# Mutating a nanobody against a DUF6471 domain-containing protein

The target is a DUF6471 domain-containing protein from Betaproteobacteria.

Target sequence: MNREPGSRGLRPQSYEAWEQTAKELIEIEMMRRGIRYKQLSRLLEERGIYETPDQINRKVNRKRFSAAFLIACLCAMGVDTLPLK

Starting nanobody, numbered sequentially along the chain: QVQLVESGGGLVQAGGSLRLSCAASGFTTKKTTAAWFRRAPGKEREFVAAIGRIESFEYYTDSVKGRFTISRDHAKNTVSLQMNSLRPEDTAVYYCARFGDDDDEDDDGFKFYWGQGTRVTVSA

Structure prediction before any mutation:
């Protein structure tokens, strides 16, 4: 209600909510690009990172993946910028 | 069966406002990430805005920041896009989208659900 239109960024209020946010960042970029886990697995492999589609799915859904995994996935999908605010 | 139905599109003059709404049915969980996309004539569908399952996360494409607000009503299972200060370049068919949390229906993983779209035309 008191939010300015279009000015909202990432606003998690607990560590668990930050973990959910990290998962959702991967999911949104997959959705924007039509990339499913099978294709993401192939894109990671092209960069020397070996994760099966099931392994990626499991890591994303557990939400406790490393920062390196997050960066690798975003880069593999061709994400140039990530809005944090 | 899952259905997403958009409404609220129409013709509006530049500088005007519209509020889009997306009603969802057939979902077993109401805690899915929701998004709006749009497709302008002759262009690819592009991301507009997303809202997280617990409203801890709102994300907007740069061209709509400051003008559009995404919100959701969990009780009615609806997602809305308030569009202010509309410009002719906002003219597009707007699509509501949802994606599943556990992704347990498909071996290839991530599942997308799309609405049929609602047309927004912004005249100069």
């Amino acid at each position: 209600m008191n939010r300015e239109p279009g000015s909202r960024g990432l606003r998690p209020q607990s560590y668990e909510a930050w973990e959910q946010t990290a998962k959702e960042l991967i999911e949104i970029e997959m959705m924007r690009r039509g990339i499913r886990y099978k294709q993401l697995s192939r894109l990671l492999e092209e960069r020397g990172i070996y994760e099966t589609p099931d392994q990626i799915n499991r890591k994303v859904n557990r939400k406790r993946f490393s920062a390196a995994f997050l960066i690798a996935c975003l880069c593999a999908m061709g994400v140039d910028t990530l809005p944090l605010k | 069966q899952v259905q997403l139905v958009e409404s609220g599109g129409g013709l509006v003059q530049a500088g005007g406002s519209l509020r889009l709404s997306c009603a969802a049915s057939g979902f077993t969980t109401k805690k899915t990430t929701a998004a709006w996309f749009r497709r302008a004539p002759g262009k690819e569908r592009e991301f507009v805005a997303a809202i997280g399952r617990i409203e801890s996360f709102e994300y907007y494409t740069d061209s709509v920041k400051g003008r559009f607000t995404i919100s959701r009503d969990h009780a009615k299972n609806t997602v809305s896009l308030q569009m202010n200060s509309l410009r002719p370049e906002d003219t597009a068919v707007y699509y509501c989208a949802r994606f599943g949390d556990d992704d347990d229906e498909d071996d290839d993983g991530f599942k997308f659900y799309w609405g049929q779209g609602t047309r927004v035309t912004v005249s100069a």

All structures and binding outcomes here are computed predictions, not measurements.

1. The first mutant changes the binder's CDR2 loop: S to T at position 56 and Y to E at position 59. S56 makes a backbone hydrogen bond with target R11 and touches P12, while Y59 hydrogen-bonds to target R32 and rests on P83. The pair is predicted to be tolerated, with no advantage, so the starting design remains the incumbent, the best so far. T56 bonds to target E24. E59 forms a salt bridge with target R32 but sits near E29, so attraction and repulsion may cancel.

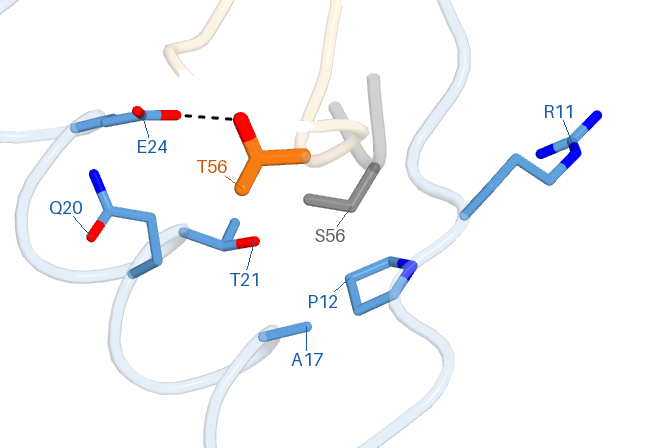
S to T at position 56, with the old side chain gray, the new one orange, and target residues, including R11, P12 and E24, blue. These views use one predicted model apiece and draw its polar contacts as dashes; the text follows the consensus of the predictions, so the two can differ.

2. Next comes R to N at position 53 in CDR2. The arginine lies near the like-charged target K23 and bonds through its backbone to target E24. The mutant ranks level with the incumbent and is set aside. N53 keeps the backbone bond but adds nothing, suggesting that removing the positive charge is not enough.

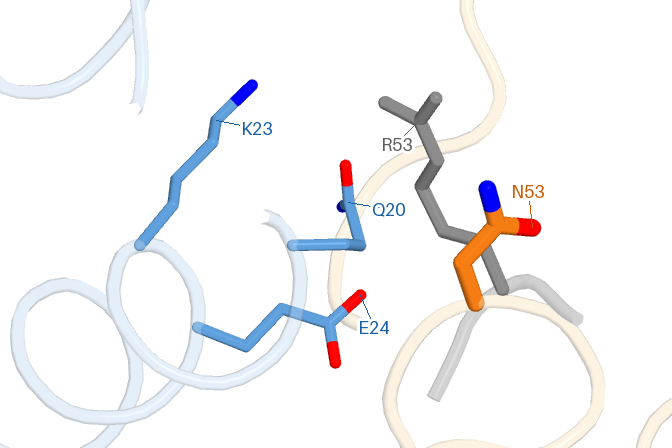
R to N at position 53, beside target Q20, K23 and E24.

3. This mutant combines S to R at position 56 with two CDR3 mutations, D to S at position 101 and G to D at position 109. S56 meets target R11 and P12, D101 pairs with target K23, and G109 grazes target Y37. The ranking hardly moves, and the incumbent stays. In a shifted pose, S101 hydrogen-bonds to target Y37, N57 and N61, and D109 engages target R36 and Y37. R56 finds no lasting partner, which may offset these gains.

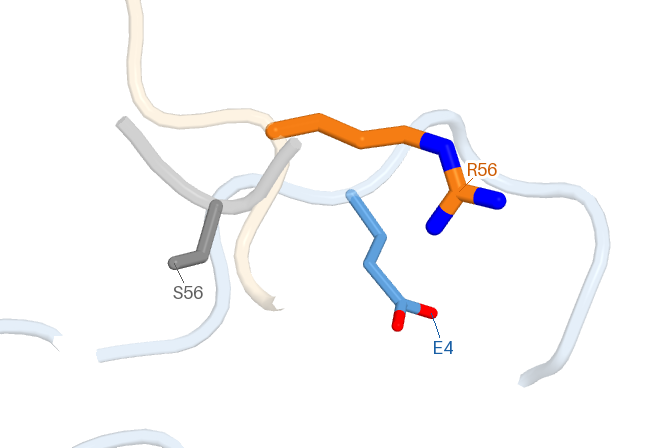
S to R at position 56, with target E4 and the old binder laid onto the new pose.

4. The mutation D to G at position 103 alters a CDR3 residue with no stable target contact. It is predicted to be tolerated but is not kept. Glycine makes no stable contact either, so this side chain probably matters little to the interface.

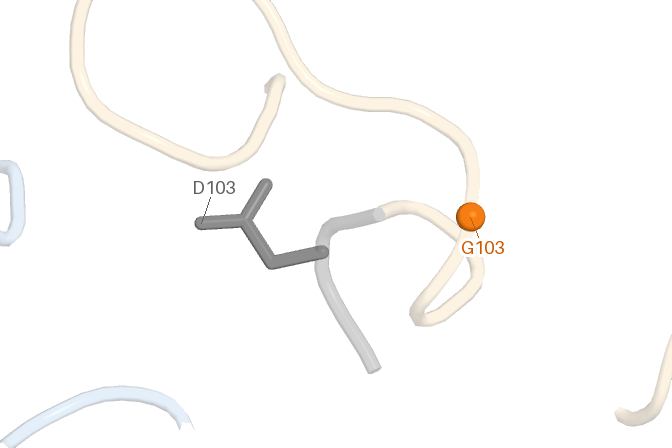
D to G at position 103, with the old binder laid onto the new pose and no target residue close enough to draw.

5. With D to N at position 108, CDR3 gives up an aspartate that forms a salt bridge with target R36 and bonds to the backbone of K38. The mutant scores alongside the incumbent, which stays. N108 only brushes target Y37 and K38, so the aspartate's contacts appear dispensable.

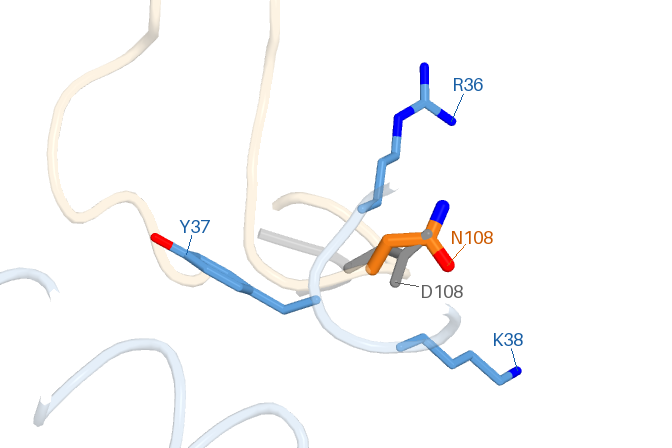
D to N at position 108, near target R36, Y37 and K38.

6. Here I to L at position 54, in CDR2, accompanies D to R at position 101. I54 rests on target A17, and D101 pairs with target K23. The predicted effect is neutral, and neither mutation is retained. L54 reaches target Q20 as well as A17, while R101 merely skims target N61. Extra packing might balance the lost salt bridge, or both may matter little.

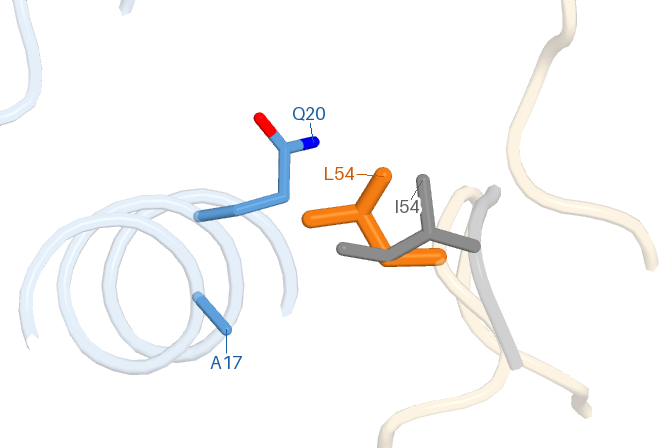
I to L at position 54, beside target A17 and Q20.

7. The mutations are T to R at position 33 in CDR1, Y to R at position 59, and D to I at position 108. T33 contacts target E24 and I28, Y59 meets target R32 and P83, and D108 holds target R36 and K38. The combination is predicted to be damaging and is dropped. No reliable pose emerges, so contacts cannot explain the result or single out a mutation.

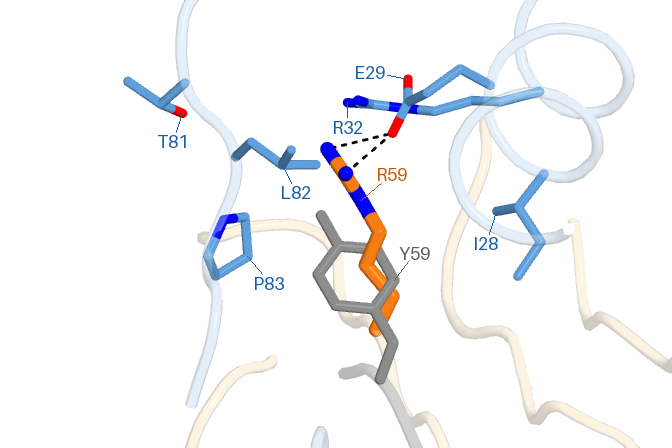
Y to R at position 59, with target residues including I28, E29, R32 and P83.

8. This mutant carries E to S at position 58 in CDR2 and D to G at position 106 in CDR3. E58 lies against target R8, whereas D106 has no regular partner. It ties with the incumbent and is set aside. S58 scarcely reaches target G9 and G106 stays unengaged, so neither acid seems essential here.

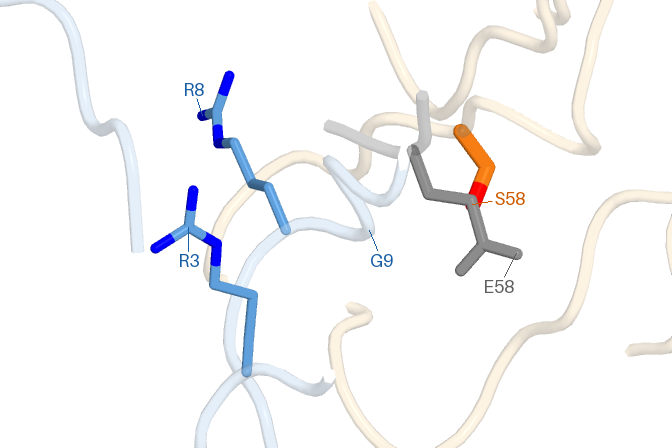
E to S at position 58, near target R3, R8 and G9.

9. The mutation R to S at position 53 again replaces the arginine that neighbors target K23 and bonds by its backbone to target E24. The mutant ranks higher and becomes the incumbent. The pose shifts, and S53 keeps the backbone bond while adding side-chain hydrogen bonds to target Q20 and E24. Asparagine also removes the charge, without benefit, so the likelier explanation is how serine's small hydroxyl-bearing side chain fits against this helix.

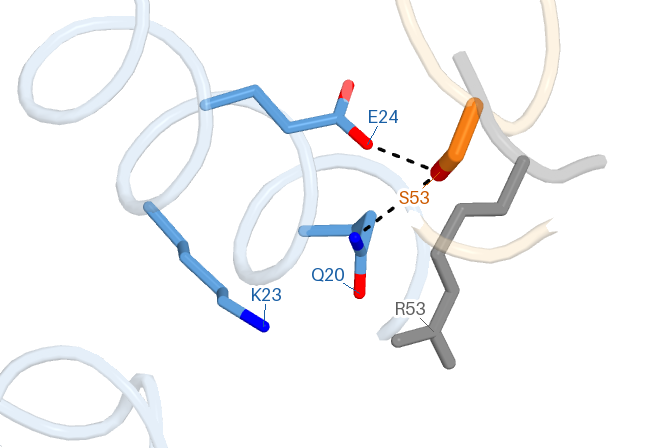
R to S at position 53, beside target Q20, K23 and E24.

10. Now S to T at position 56 joins D to G at position 101 and F to Q at position 112, in CDR3. In the incumbent, S56 bonds to target T21, D101 grazes target N61, and F112 covers target M31 and G34. The set is predicted to be tolerated but is not adopted. T56 and G101 make only glancing contacts, and Q112 retains target M31. As the pose moves, binder F110 gains packing against target E27 and M31, perhaps compensating.

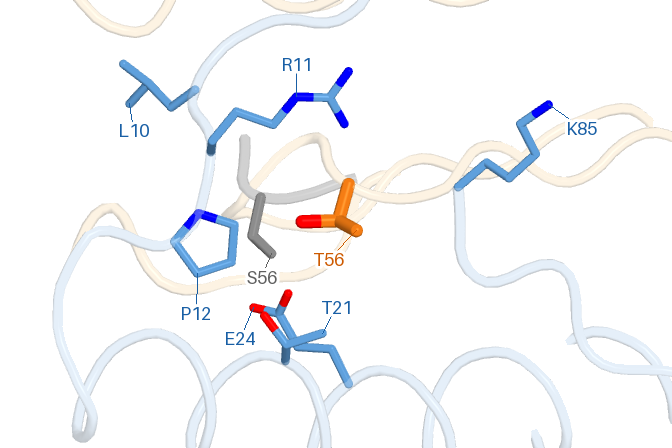
S to T at position 56, among target residues including R11, P12 and T21.

11. In CDR2, F to L at position 57 replaces a ring lying across target T21, L25 and I28. The ranking is essentially unchanged, so F57 stays. In an adjusted pose, leucine touches the same residues plus target E24, suggesting that a nonaromatic hydrophobic side chain can serve this patch too.

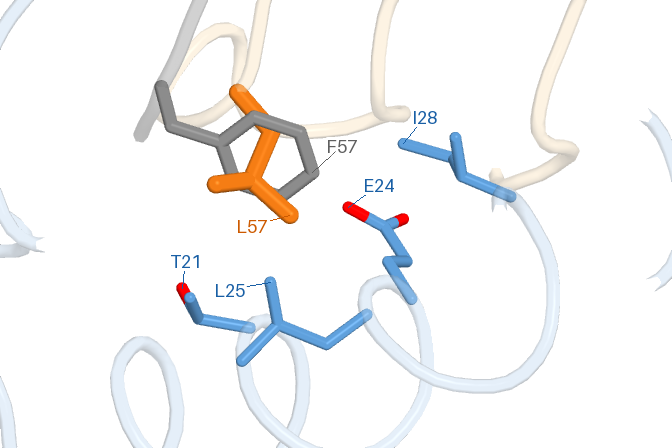
F to L at position 57, against target T21, E24, L25 and I28.

12. In CDR1, A to E at position 35 enlarges a residue that just reaches target M31. The mutant scores about even with the incumbent and is not kept. E35 presses against target I28 and M31, but the pose shifts and binder T33 loses its bond to target E27. The cost of placing a charge against nonpolar residues may cancel the added packing.

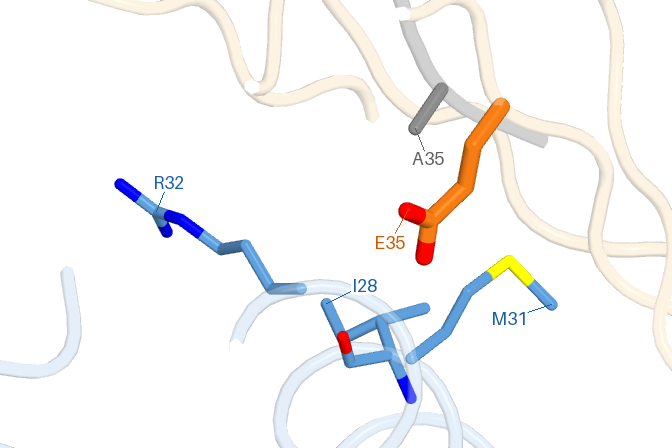
A to E at position 35, near target I28, M31 and R32.

13. This mutant pairs I to L at position 54 with D to P at position 108. I54 now touches target A17 and Q20, and D108 forms a salt bridge with target R36. The pair is predicted to be advantageous, and both mutations carry forward. L54 keeps the same partners, while P108 lightly brushes target Y37, P53 and D54. In the shifted pose, target R11 gains hydrogen bonds with the backbone of binder E55 and S56, and a salt bridge with binder E58. Proline may restrain CDR3 in a way that favors this placement, though neither mutation is tested alone.

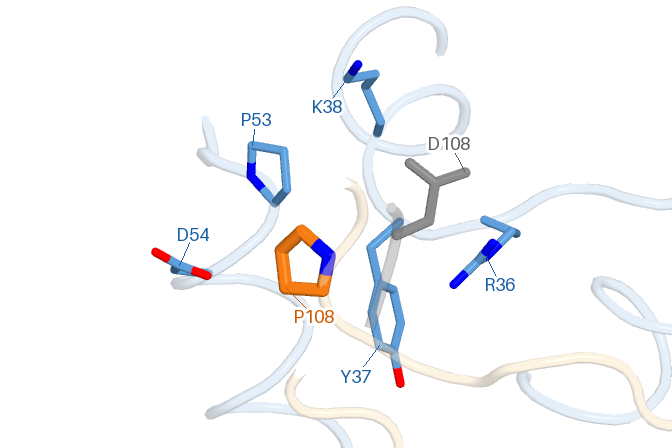
D to P at position 108, with target R36, Y37, K38, P53 and D54.

14. The mutations are K to N at position 31 in CDR1, and F to V at position 99 and F to V at position 112 in CDR3. K31 skims target Q20. Both rings contact target M30 and M31, with F99 also on target E27 and F112 on target G34. The mutant scores above the incumbent and replaces it. N31 has no persistent contact, both valines keep target M31, V99 keeps target E27, and binder D107 gains contact with target K38. Smaller side chains may let CDR3 settle more comfortably on the helix, but the credit cannot be divided.

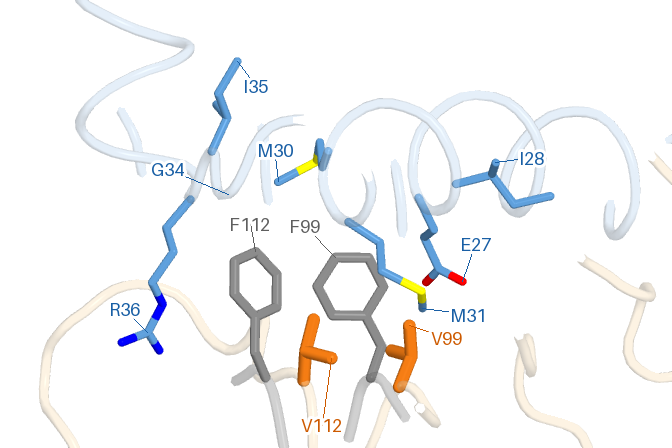
F to V at positions 99 and 112, facing target residues including E27, M30 and M31.

15. Here T to A at position 33 comes with G to D at position 109. T33 bonds to target E27 and touches I28, while G109 only grazes target Y37 and N57. Ranking higher, this mutant takes over as incumbent. A33 nestles against target E24 and I28. D109 forms a salt bridge with target R36 and hydrogen-bonds to the backbone of Y37 and K38. A carboxylate suits this basic stretch, yet D109 brings no net gain in mutant 3, so A33 or the other accumulated mutations may matter too.

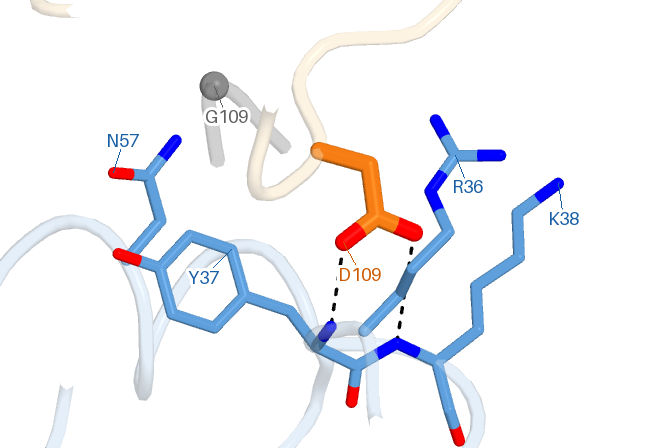
G to D at position 109, beside target R36, Y37, K38 and N57.

16. The mutation F to Y at position 110 adds a hydroxyl to a CDR3 ring seated among target E27, M30, M31 and Y37. The mutant ranks lower, so F110 stays. Y110 bonds to the backbone of target E27 and M31, but its own backbone bond to target R36 is gone. Binder D109 also loses its salt bridge with target R36 and its bond to target K38. Accommodating the hydroxyl probably disturbs more than its new bonds repay.

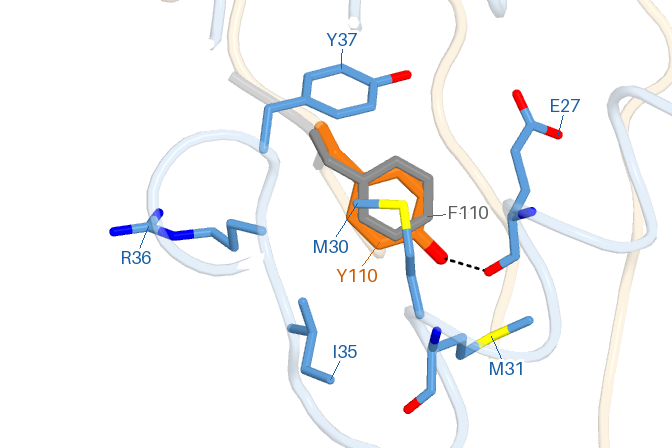
F to Y at position 110, among target residues including E27, M30, M31 and Y37.

The best design overall is mutant 15, which ranks far higher than the start and has a confidently predicted interface. It carries N31, A33, S53, L54, V99, P108, D109 and V112.

Final sequence: QVQLVESGGGLVQAGGSLRLSCAASGFTTKNTAAAWFRRAPGKEREFVAAIGSLESFEYYTDSVKGRFTISRDHAKNTVSLQMNSLRPEDTAVYYCARVGDDDDEDDPDFKVYWGQGTRVTVSA

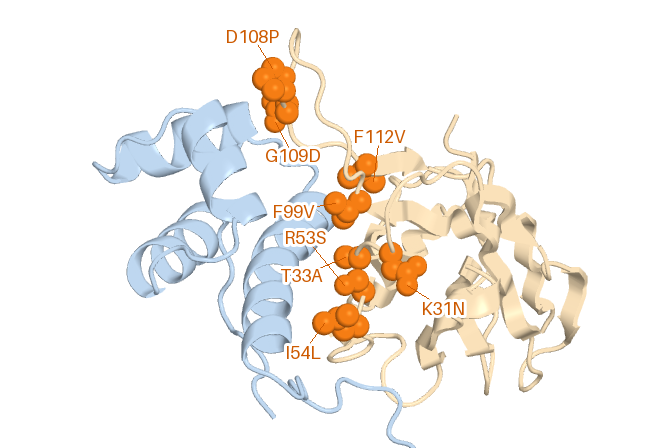
The final complex, with the target pale blue, the binder pale orange, and side chains that differ from the start as orange spheres.

The predictions favor a binder that covers the target's helical patch around I28, M30 and M31 with nonpolar side chains. Binder F110 and F57 supply large ones, with leucine tolerated at 57, and framework F37 and F47, never varied here, rest against target R32. Compact A33, V99 and V112 complete this surface, though each is favored only as part of a combination.

On either side, the predictions favor polar contacts: serine at binder position 53 facing target E24, the CDR2 backbone and E58 meeting target R11, and aspartate at 109, following P108, against target R36 through K38. They argue against tyrosine at 110 and the combination of R33, R59 and I108. A new hydrogen bond or salt bridge is not enough to predict improvement, and should be weighed against the neighboring contacts it displaces.